# A nanobody at the surface of a DUF2442 protein

The target is a bacterial DUF2442 domain-containing protein: MNPRVQKVKPLDNFKLLVVFENGEERIFDVAPYLDKGVFTELRALNVFNSAHVAGGTVQWGNEADLCPDTLFEDSVPYKKQTI

The starting binder is a nanobody (VHH): QVQLQESGGGLVMTGGSLRLSCAVSGRTFSLKMMAWFRQAPGKEREFVSGMDLKYDVSYSADSVKDRFTISRDKTKNTVYLQMNSLKPEDTAVYYCAASRGIISFFDIDPKDFDYWGQGTQVTVSS

This is the structural model for those sequences.
């Protein structure tokens, strides 16, 4: 079963930095969703920047949310580099 | 060694725009992250906008989102900060900074940056 979201940070250009409960950091691109239903409201940056963790996934202030499996499976790894 | 040199600061009216440049020289292949910080008189240095050079993603502080955009020109080893819709509260010395590591956008701390420019003054008047 895919890990659930622990932290989220809205980045520039409609991307999300997501930390999952298994410790992975991943980047999810929201741009493909911006022409779909309630997600069209995320084009307003005040709405997009309201992204937060709810129910093990990401939800916005307009109550849009993502399927947690989609969020994990369609994101790409983002690796912190420790030096 | 890495050297950073800011330019483009100056005096501008409220609502105006400026573009800051940070020329990067030296062993630039080791850099993983670039950022702009600012420091107003009597305040601590604060994060403005940053860019991960490996993954090509960026993040801007809430106070400047929608108004400031970080970008780079790989061919010139130059990082830019486009500042639009300037307000008097944007008045500060702006610093370019660079890190050899990727710094988490959840916990950006000036102490994690290895190299700093000298700063360029931006003054926004009413």
């Amino acid at each position: 079963m895919n890990p659930r979201v622990q932290k989220v940070k809205p980045l520039d250009n409609f991307k999300l930095l997501v930390v999952f409960e298994n410790g992975e950091e991943r980047i999810f691109d929201v741009a493909p969703y911006l022409d779909k239903g309630v997600f069209t409201e995320l084009r307003a940056l005040n709405v997009f920047n309201s992204a937060h963790v709810a129910g093990g996934t990401v939800q916005w202030g307009n109550e849009a949310d993502l399927c947690p499996d989609t969020l994990f499976e369609d994101s790409v790894p983002y690796k912190k580099q420790t030096i | 060694q890495v050297q950073l040199q800011e330019s483009g600061g100056g005096l501008v009216m409220t609502g105006g725009s400026l573009r800051l440049s940070c020329a990067v020289s030296g062993r630039t292949f080791s850099l993983k992250m670039m950022a702009w910080f600012r420091q107003a008189p009597g305040k601590e240095r604060e994060f403005v906008s940053g860019m991960d050079l490996k993954y090509d993603v960026s993040y801007s502080a809430d106070s400047v989102k929608d108004r400031f955009t970080i970008s780079r020109d790989k061919t010139k080893n130059t990082v830019y900060l486009q500042m639009n819709s300037l307000k008097p509260e944007d008045t500060a010395v702006y610093y370019c900074a660079a890190s050899r590591g990727i710094i988490s956008f959840f916990d950006i701390d000036p102490k994690d940056f290895d190299y700093w420019g000298q700063g360029t003054q931006v003054t926004v008047s009413s």

The site consists mostly of target strands, taking in Lys7 to Asp12, Lys15, Leu17, Val19 and the region around Tyr78. The binder's CDR2 loop lies against target Asp12 and reaches Tyr78, while CDR3 sets Phe105 and Phe106 near target Leu17. Residues are numbered sequentially along each chain, not by an antibody scheme.

All structures and outcomes here are computed, not measured. Each mutant is built on, and compared with, the best design so far, called the baseline.

## CDR2 along the target's strands

The first mutant carries Tyr55→His, and predicted binding holds steady. Histidine rests against target Tyr78 as tyrosine does, so either ring seems to serve in this setting. A tie leaves the baseline unchanged.

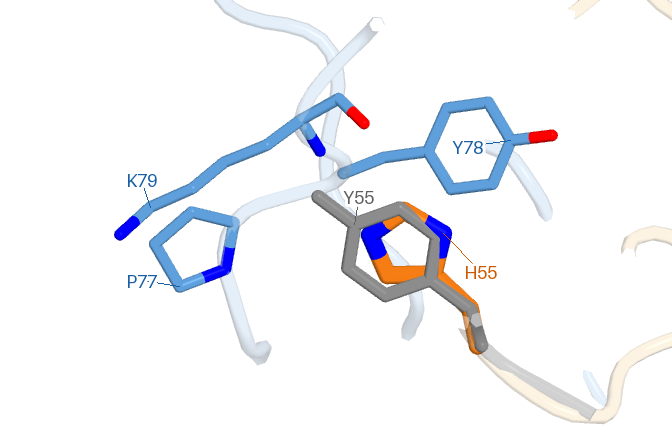
Binder Tyr55→His, with the old side chain in gray, the new one in orange, and target Pro77, Tyr78 and Lys79 in blue. Here and below, any dashes link polar atoms that lie close in one sampled model; the text counts only contacts that most of the models share.

The Tyr59→Gln mutant is predicted to associate about as readily as the baseline. Glutamine keeps the packing against target Lys9 and Leu11 but loses the hydrogen bonds to Lys9 and Asp12, which suggests that those bonds add little. Tyr59 stays.

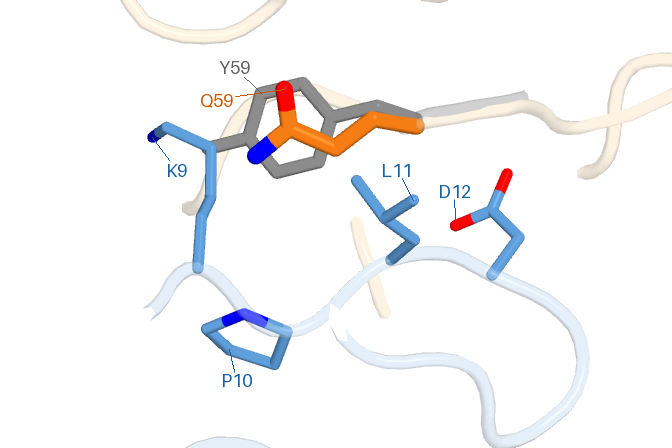
Binder Tyr59→Gln beside target Lys9, Pro10, Leu11 and Asp12.

A binder carrying Tyr55→Ser roughly matches the baseline in modelled binding. The short serine only grazes target Tyr78, and binder Val57 loses contact with target Lys15. Neither contact appears essential in this setting, and the mutation is set aside.

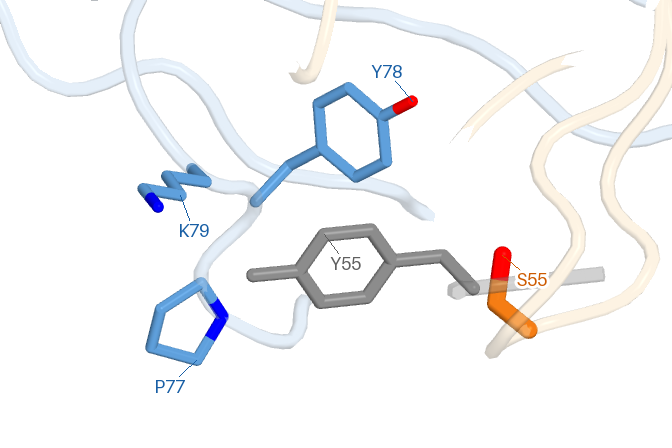
Binder Tyr55→Ser beside target Pro77, Tyr78 and Lys79.

With Ser58→Tyr, computed binding drops. Ser58 nestles against target Asp12, forming both a backbone-to-backbone hydrogen bond and a side-chain one. Tyrosine may be too bulky for this arrangement, but the mutant cannot be placed reliably, so its contacts are unknown. Ser58 stays.

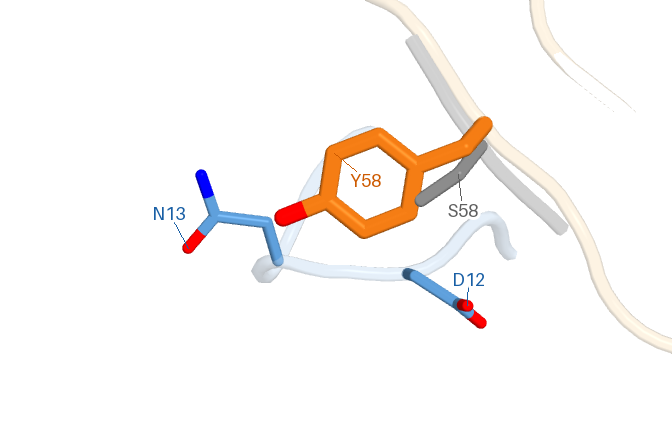
Binder Ser58→Tyr beside target Asp12 and Asn13.

## Around Tyr78 and the target's C-terminal end

The Gly101→Asp mutant is expected to bind about as well as the baseline. This CDR3 glycine only brushes target Gln81, and aspartate finds no lasting partner. The added charge seems to go unused and is not carried forward.

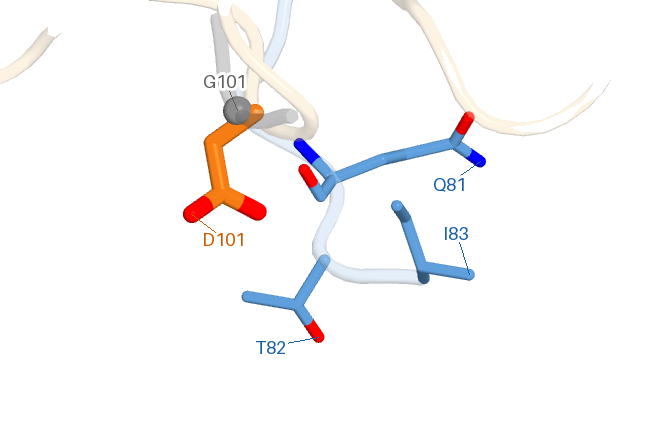
Binder Gly101→Asp with target Gln81, Thr82 and Ile83.

A binder carrying Asp52→Ser outperforms the baseline in predicted binding. Asp52, in CDR2, packs against and hydrogen-bonds to target Tyr78, whereas serine hardly reaches it. Nearby, however, binder Tyr55 gains packing against target Ile27 and Pro77 and a hydrogen bond to the Pro77 backbone. Binder Lys65 loses contact with target Asn49.

A smaller, uncharged residue may let the loop settle more favorably, so a mutation's neighbors deserve as much attention as its own contacts. This mutant becomes the baseline.

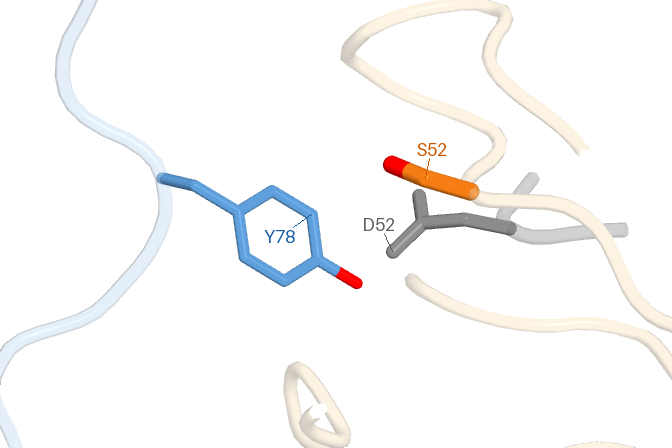
Binder Asp52→Ser beside target Tyr78.

Tyr55→His is tried again, now alongside Ser52, and modelled binding rises. Histidine keeps the hydrogen bond to the target's Pro77 backbone and the contact with Tyr78, while giving up packing against Ile27 and Pro77. These contacts do not explain the gain. Still, the earlier tie shows that a mutation's effect can depend on its background. The baseline now carries Ser52 and His55.

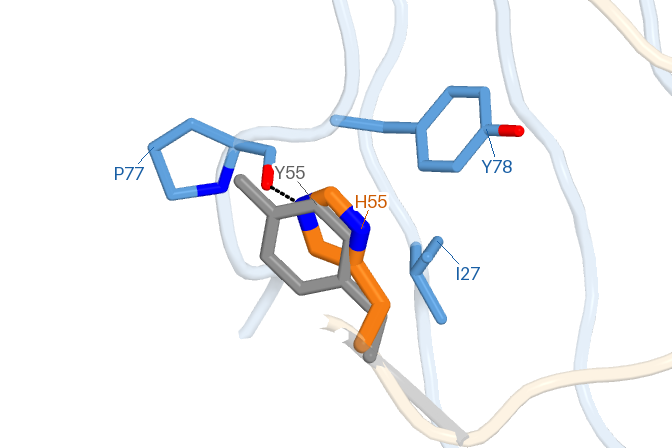
Binder Tyr55→His beside target Ile27, Pro77 and Tyr78.

The Gly101→Leu mutant is predicted to associate about as readily as this new baseline. Neither residue makes a persistent contact with the target. Like aspartate, a hydrophobic side chain apparently finds nothing to engage here, and Gly101 stays.

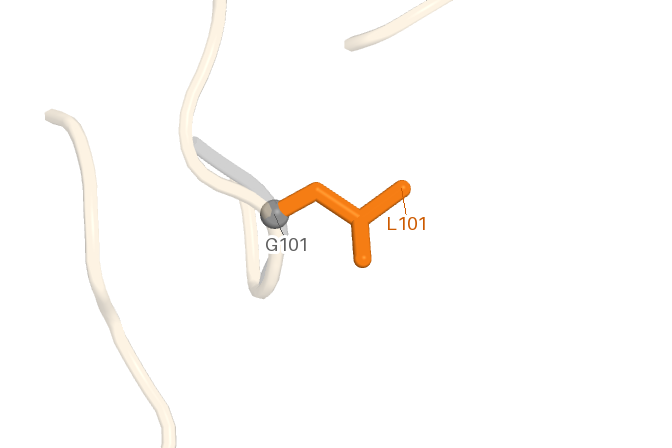
Binder Gly101→Leu, with no target residue close enough to draw.

## The hydrophobic patch and its edge

A binder carrying Phe105→Leu falls short of the baseline in computed binding. Phenylalanine spans target Leu11, Leu17 and Tyr78, while leucine reaches only Leu11 and Leu17. Binder Lys65 gains a hydrogen bond to the backbone of target Pro10, and binder Ser104 now meets target Lys79, but these apparently cannot make up for the ring's reach. Phe105 is retained.

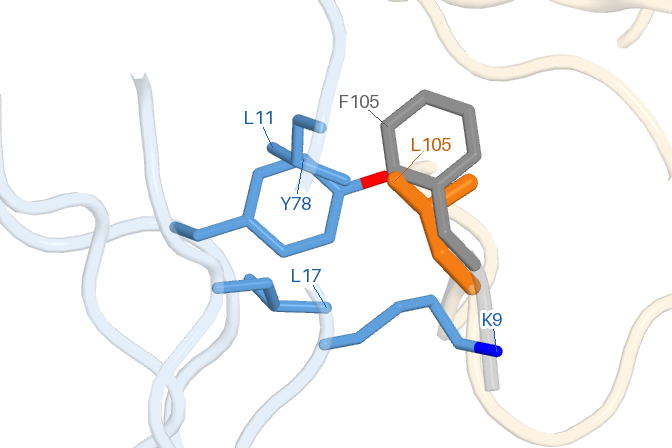
Binder Phe105→Leu beside target Lys9, Leu11, Leu17 and Tyr78.

With Ser52→Tyr, predicted binding drops sharply. In the current baseline Ser52 lies against target Tyr78, and tyrosine does too. However, binder His55 loses its hold on target Pro77 and Tyr78, and binder Val57 comes away from target Leu11. The large ring probably displaces the surrounding loop. Ser52 stays.

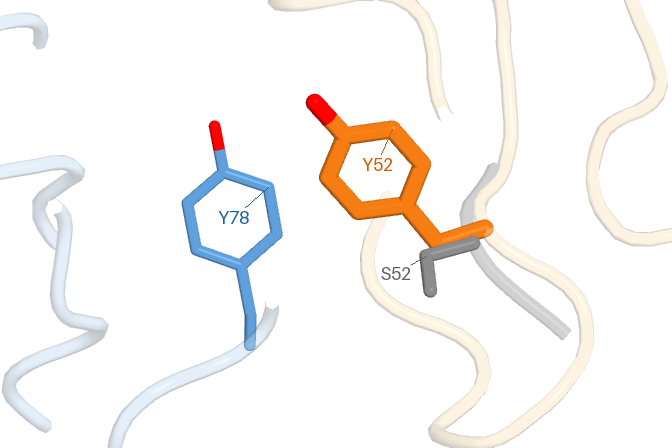
Binder Ser52→Tyr beside target Tyr78.

The Phe106→Ser mutant is expected to associate far less readily than the baseline. Phe106 sits among target Lys7, Val8, Lys9, Leu17 and Val19, where aliphatic groups, including the lysines' carbon chains, suit a nonpolar ring. The mutant's placement is uncertain, but a small polar serine would presumably leave this patch uncovered. The baseline is unchanged.

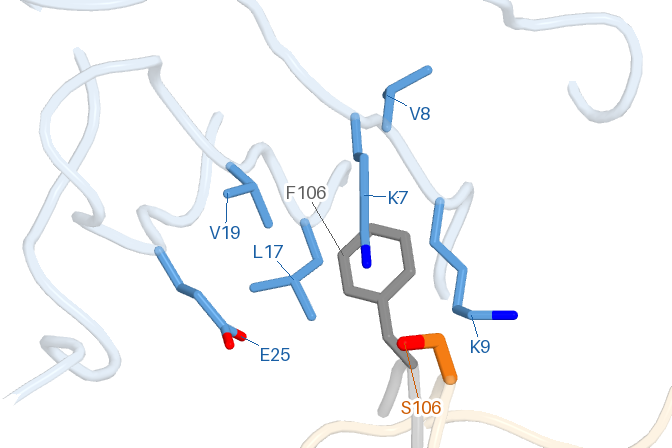
Binder Phe106→Ser, laid onto the baseline's pose, with target Lys7, Val8, Lys9, Leu17, Val19 and Glu25.

A binder carrying Phe106→Trp underperforms the baseline in modelled binding. Tryptophan touches the same target residues as phenylalanine, so the contacts alone give no reason. Together with the serine result, this suggests that the patch prefers a ring of phenylalanine's size and shape. Phe106 stays.

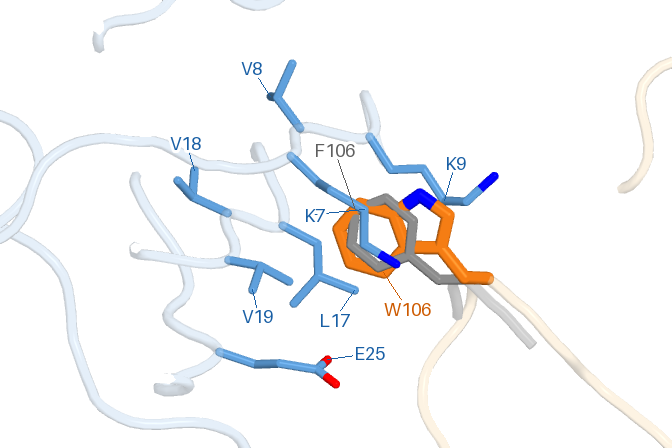
Binder Phe106→Trp with target residues including Lys7, Val8, Lys9, Leu17 and Val19.

## The flanks at Asp12 and Lys79

With Ser58→Asn, computed binding falls. Asparagine preserves the packing and backbone pairing with target Asp12 but loses the side-chain hydrogen bond. Its amide can donate such a bond in principle, so the short hydroxyl's geometry probably matters. The mutation is dropped.

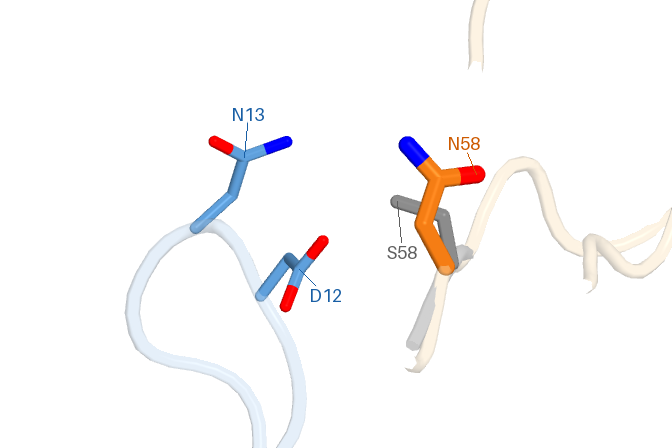
Binder Ser58→Asn beside target Asp12 and Asn13.

The Ile102→Thr mutant is predicted to bind about as well as the baseline. Threonine no longer packs against target Lys79, yet it keeps the contact with target Tyr78 and the hydrogen bond from its own backbone to Lys79. A smaller β-branched residue seems sufficient, though Ile102 stays.

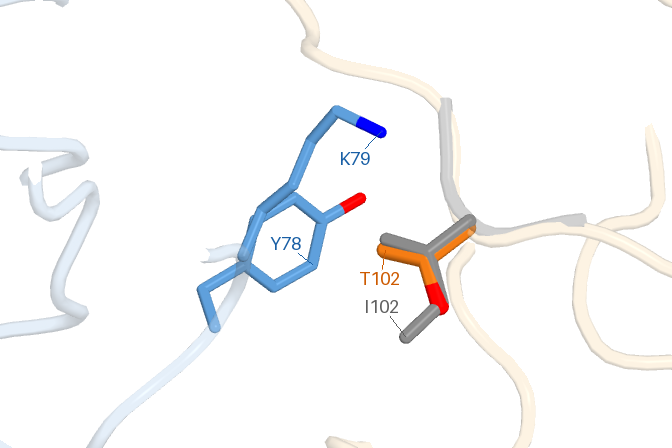
Binder Ile102→Thr beside target Tyr78 and Lys79.

A binder carrying Ser58→Lys trails the baseline in predicted binding. A positive charge beside target Asp12 looks attractive, but no salt bridge appears. Packing and backbone pairing persist, while the side-chain hydrogen bond is again lost, and binder Phe105 parts from target Tyr78. Ser58 is retained.

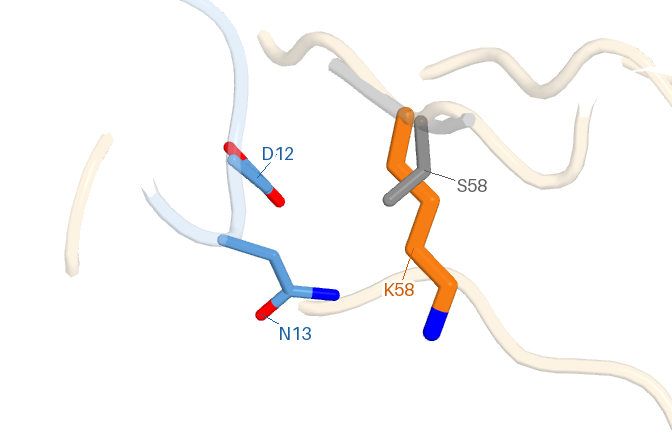
Binder Ser58→Lys beside target Asp12 and Asn13.

With Ile102→Trp, modelled binding falls steeply. Tryptophan only skims target Tyr78, Lys79 and Lys80, and the backbone hydrogen bond to Lys79 disappears. Since threonine is tolerated, the likely problem is bulk that keeps this part of CDR3 from seating. The mutation is not kept.

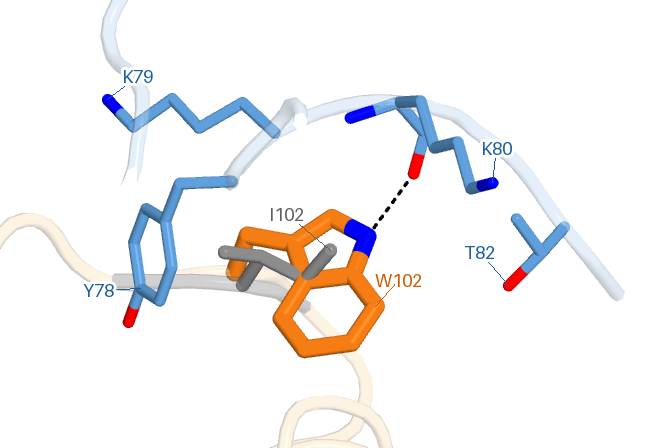
Binder Ile102→Trp with target Tyr78, Lys79, Lys80 and Thr82.

## The whole interface

The best design carries Asp52→Ser and Tyr55→His: QVQLQESGGGLVMTGGSLRLSCAVSGRTFSLKMMAWFRQAPGKEREFVSGMSLKHDVSYSADSVKDRFTISRDKTKNTVYLQMNSLKPEDTAVYYCAASRGIISFFDIDPKDFDYWGQGTQVTVSS

It is predicted to bind far better than the starting nanobody, with moderate confidence in the modelled interface.

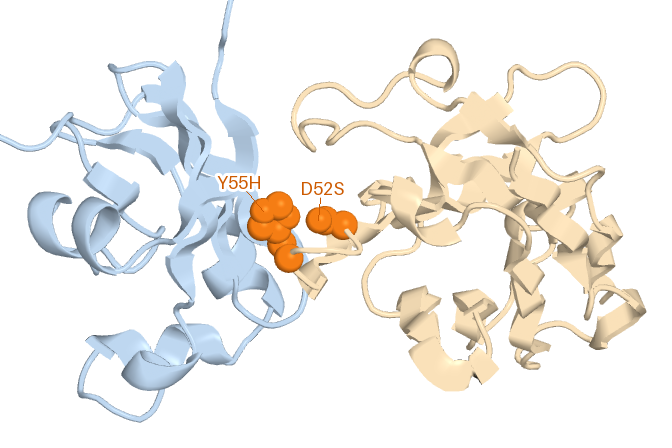
The whole final complex, with the target in pale blue, the binder in pale orange, and the mutated Ser52 and His55 side chains as orange spheres.

For this target, the predictions favor phenylalanines at binder positions 105 and 106. Phe105 bridges target Leu11, Leu17 and Tyr78, and Phe106 covers the patch around Val8 and Val19. In CDR2, they favor serine at 58, bonded to target Asp12 through both backbone and hydroxyl, and a small serine at 52 paired with histidine at 55, which reaches the backbone of target Pro77. Binder position 102 suits a compact, branched residue, either isoleucine or threonine, beside target Tyr78 and Lys79.

Binder positions 59 and 101 tolerate the mutations tried but gain nothing from them. The predictions argue against large aromatic residues at 52, 58 and 102, against trading the Ser58 hydroxyl for a longer polar or charged side chain, and against shrinking either phenylalanine or enlarging Phe106.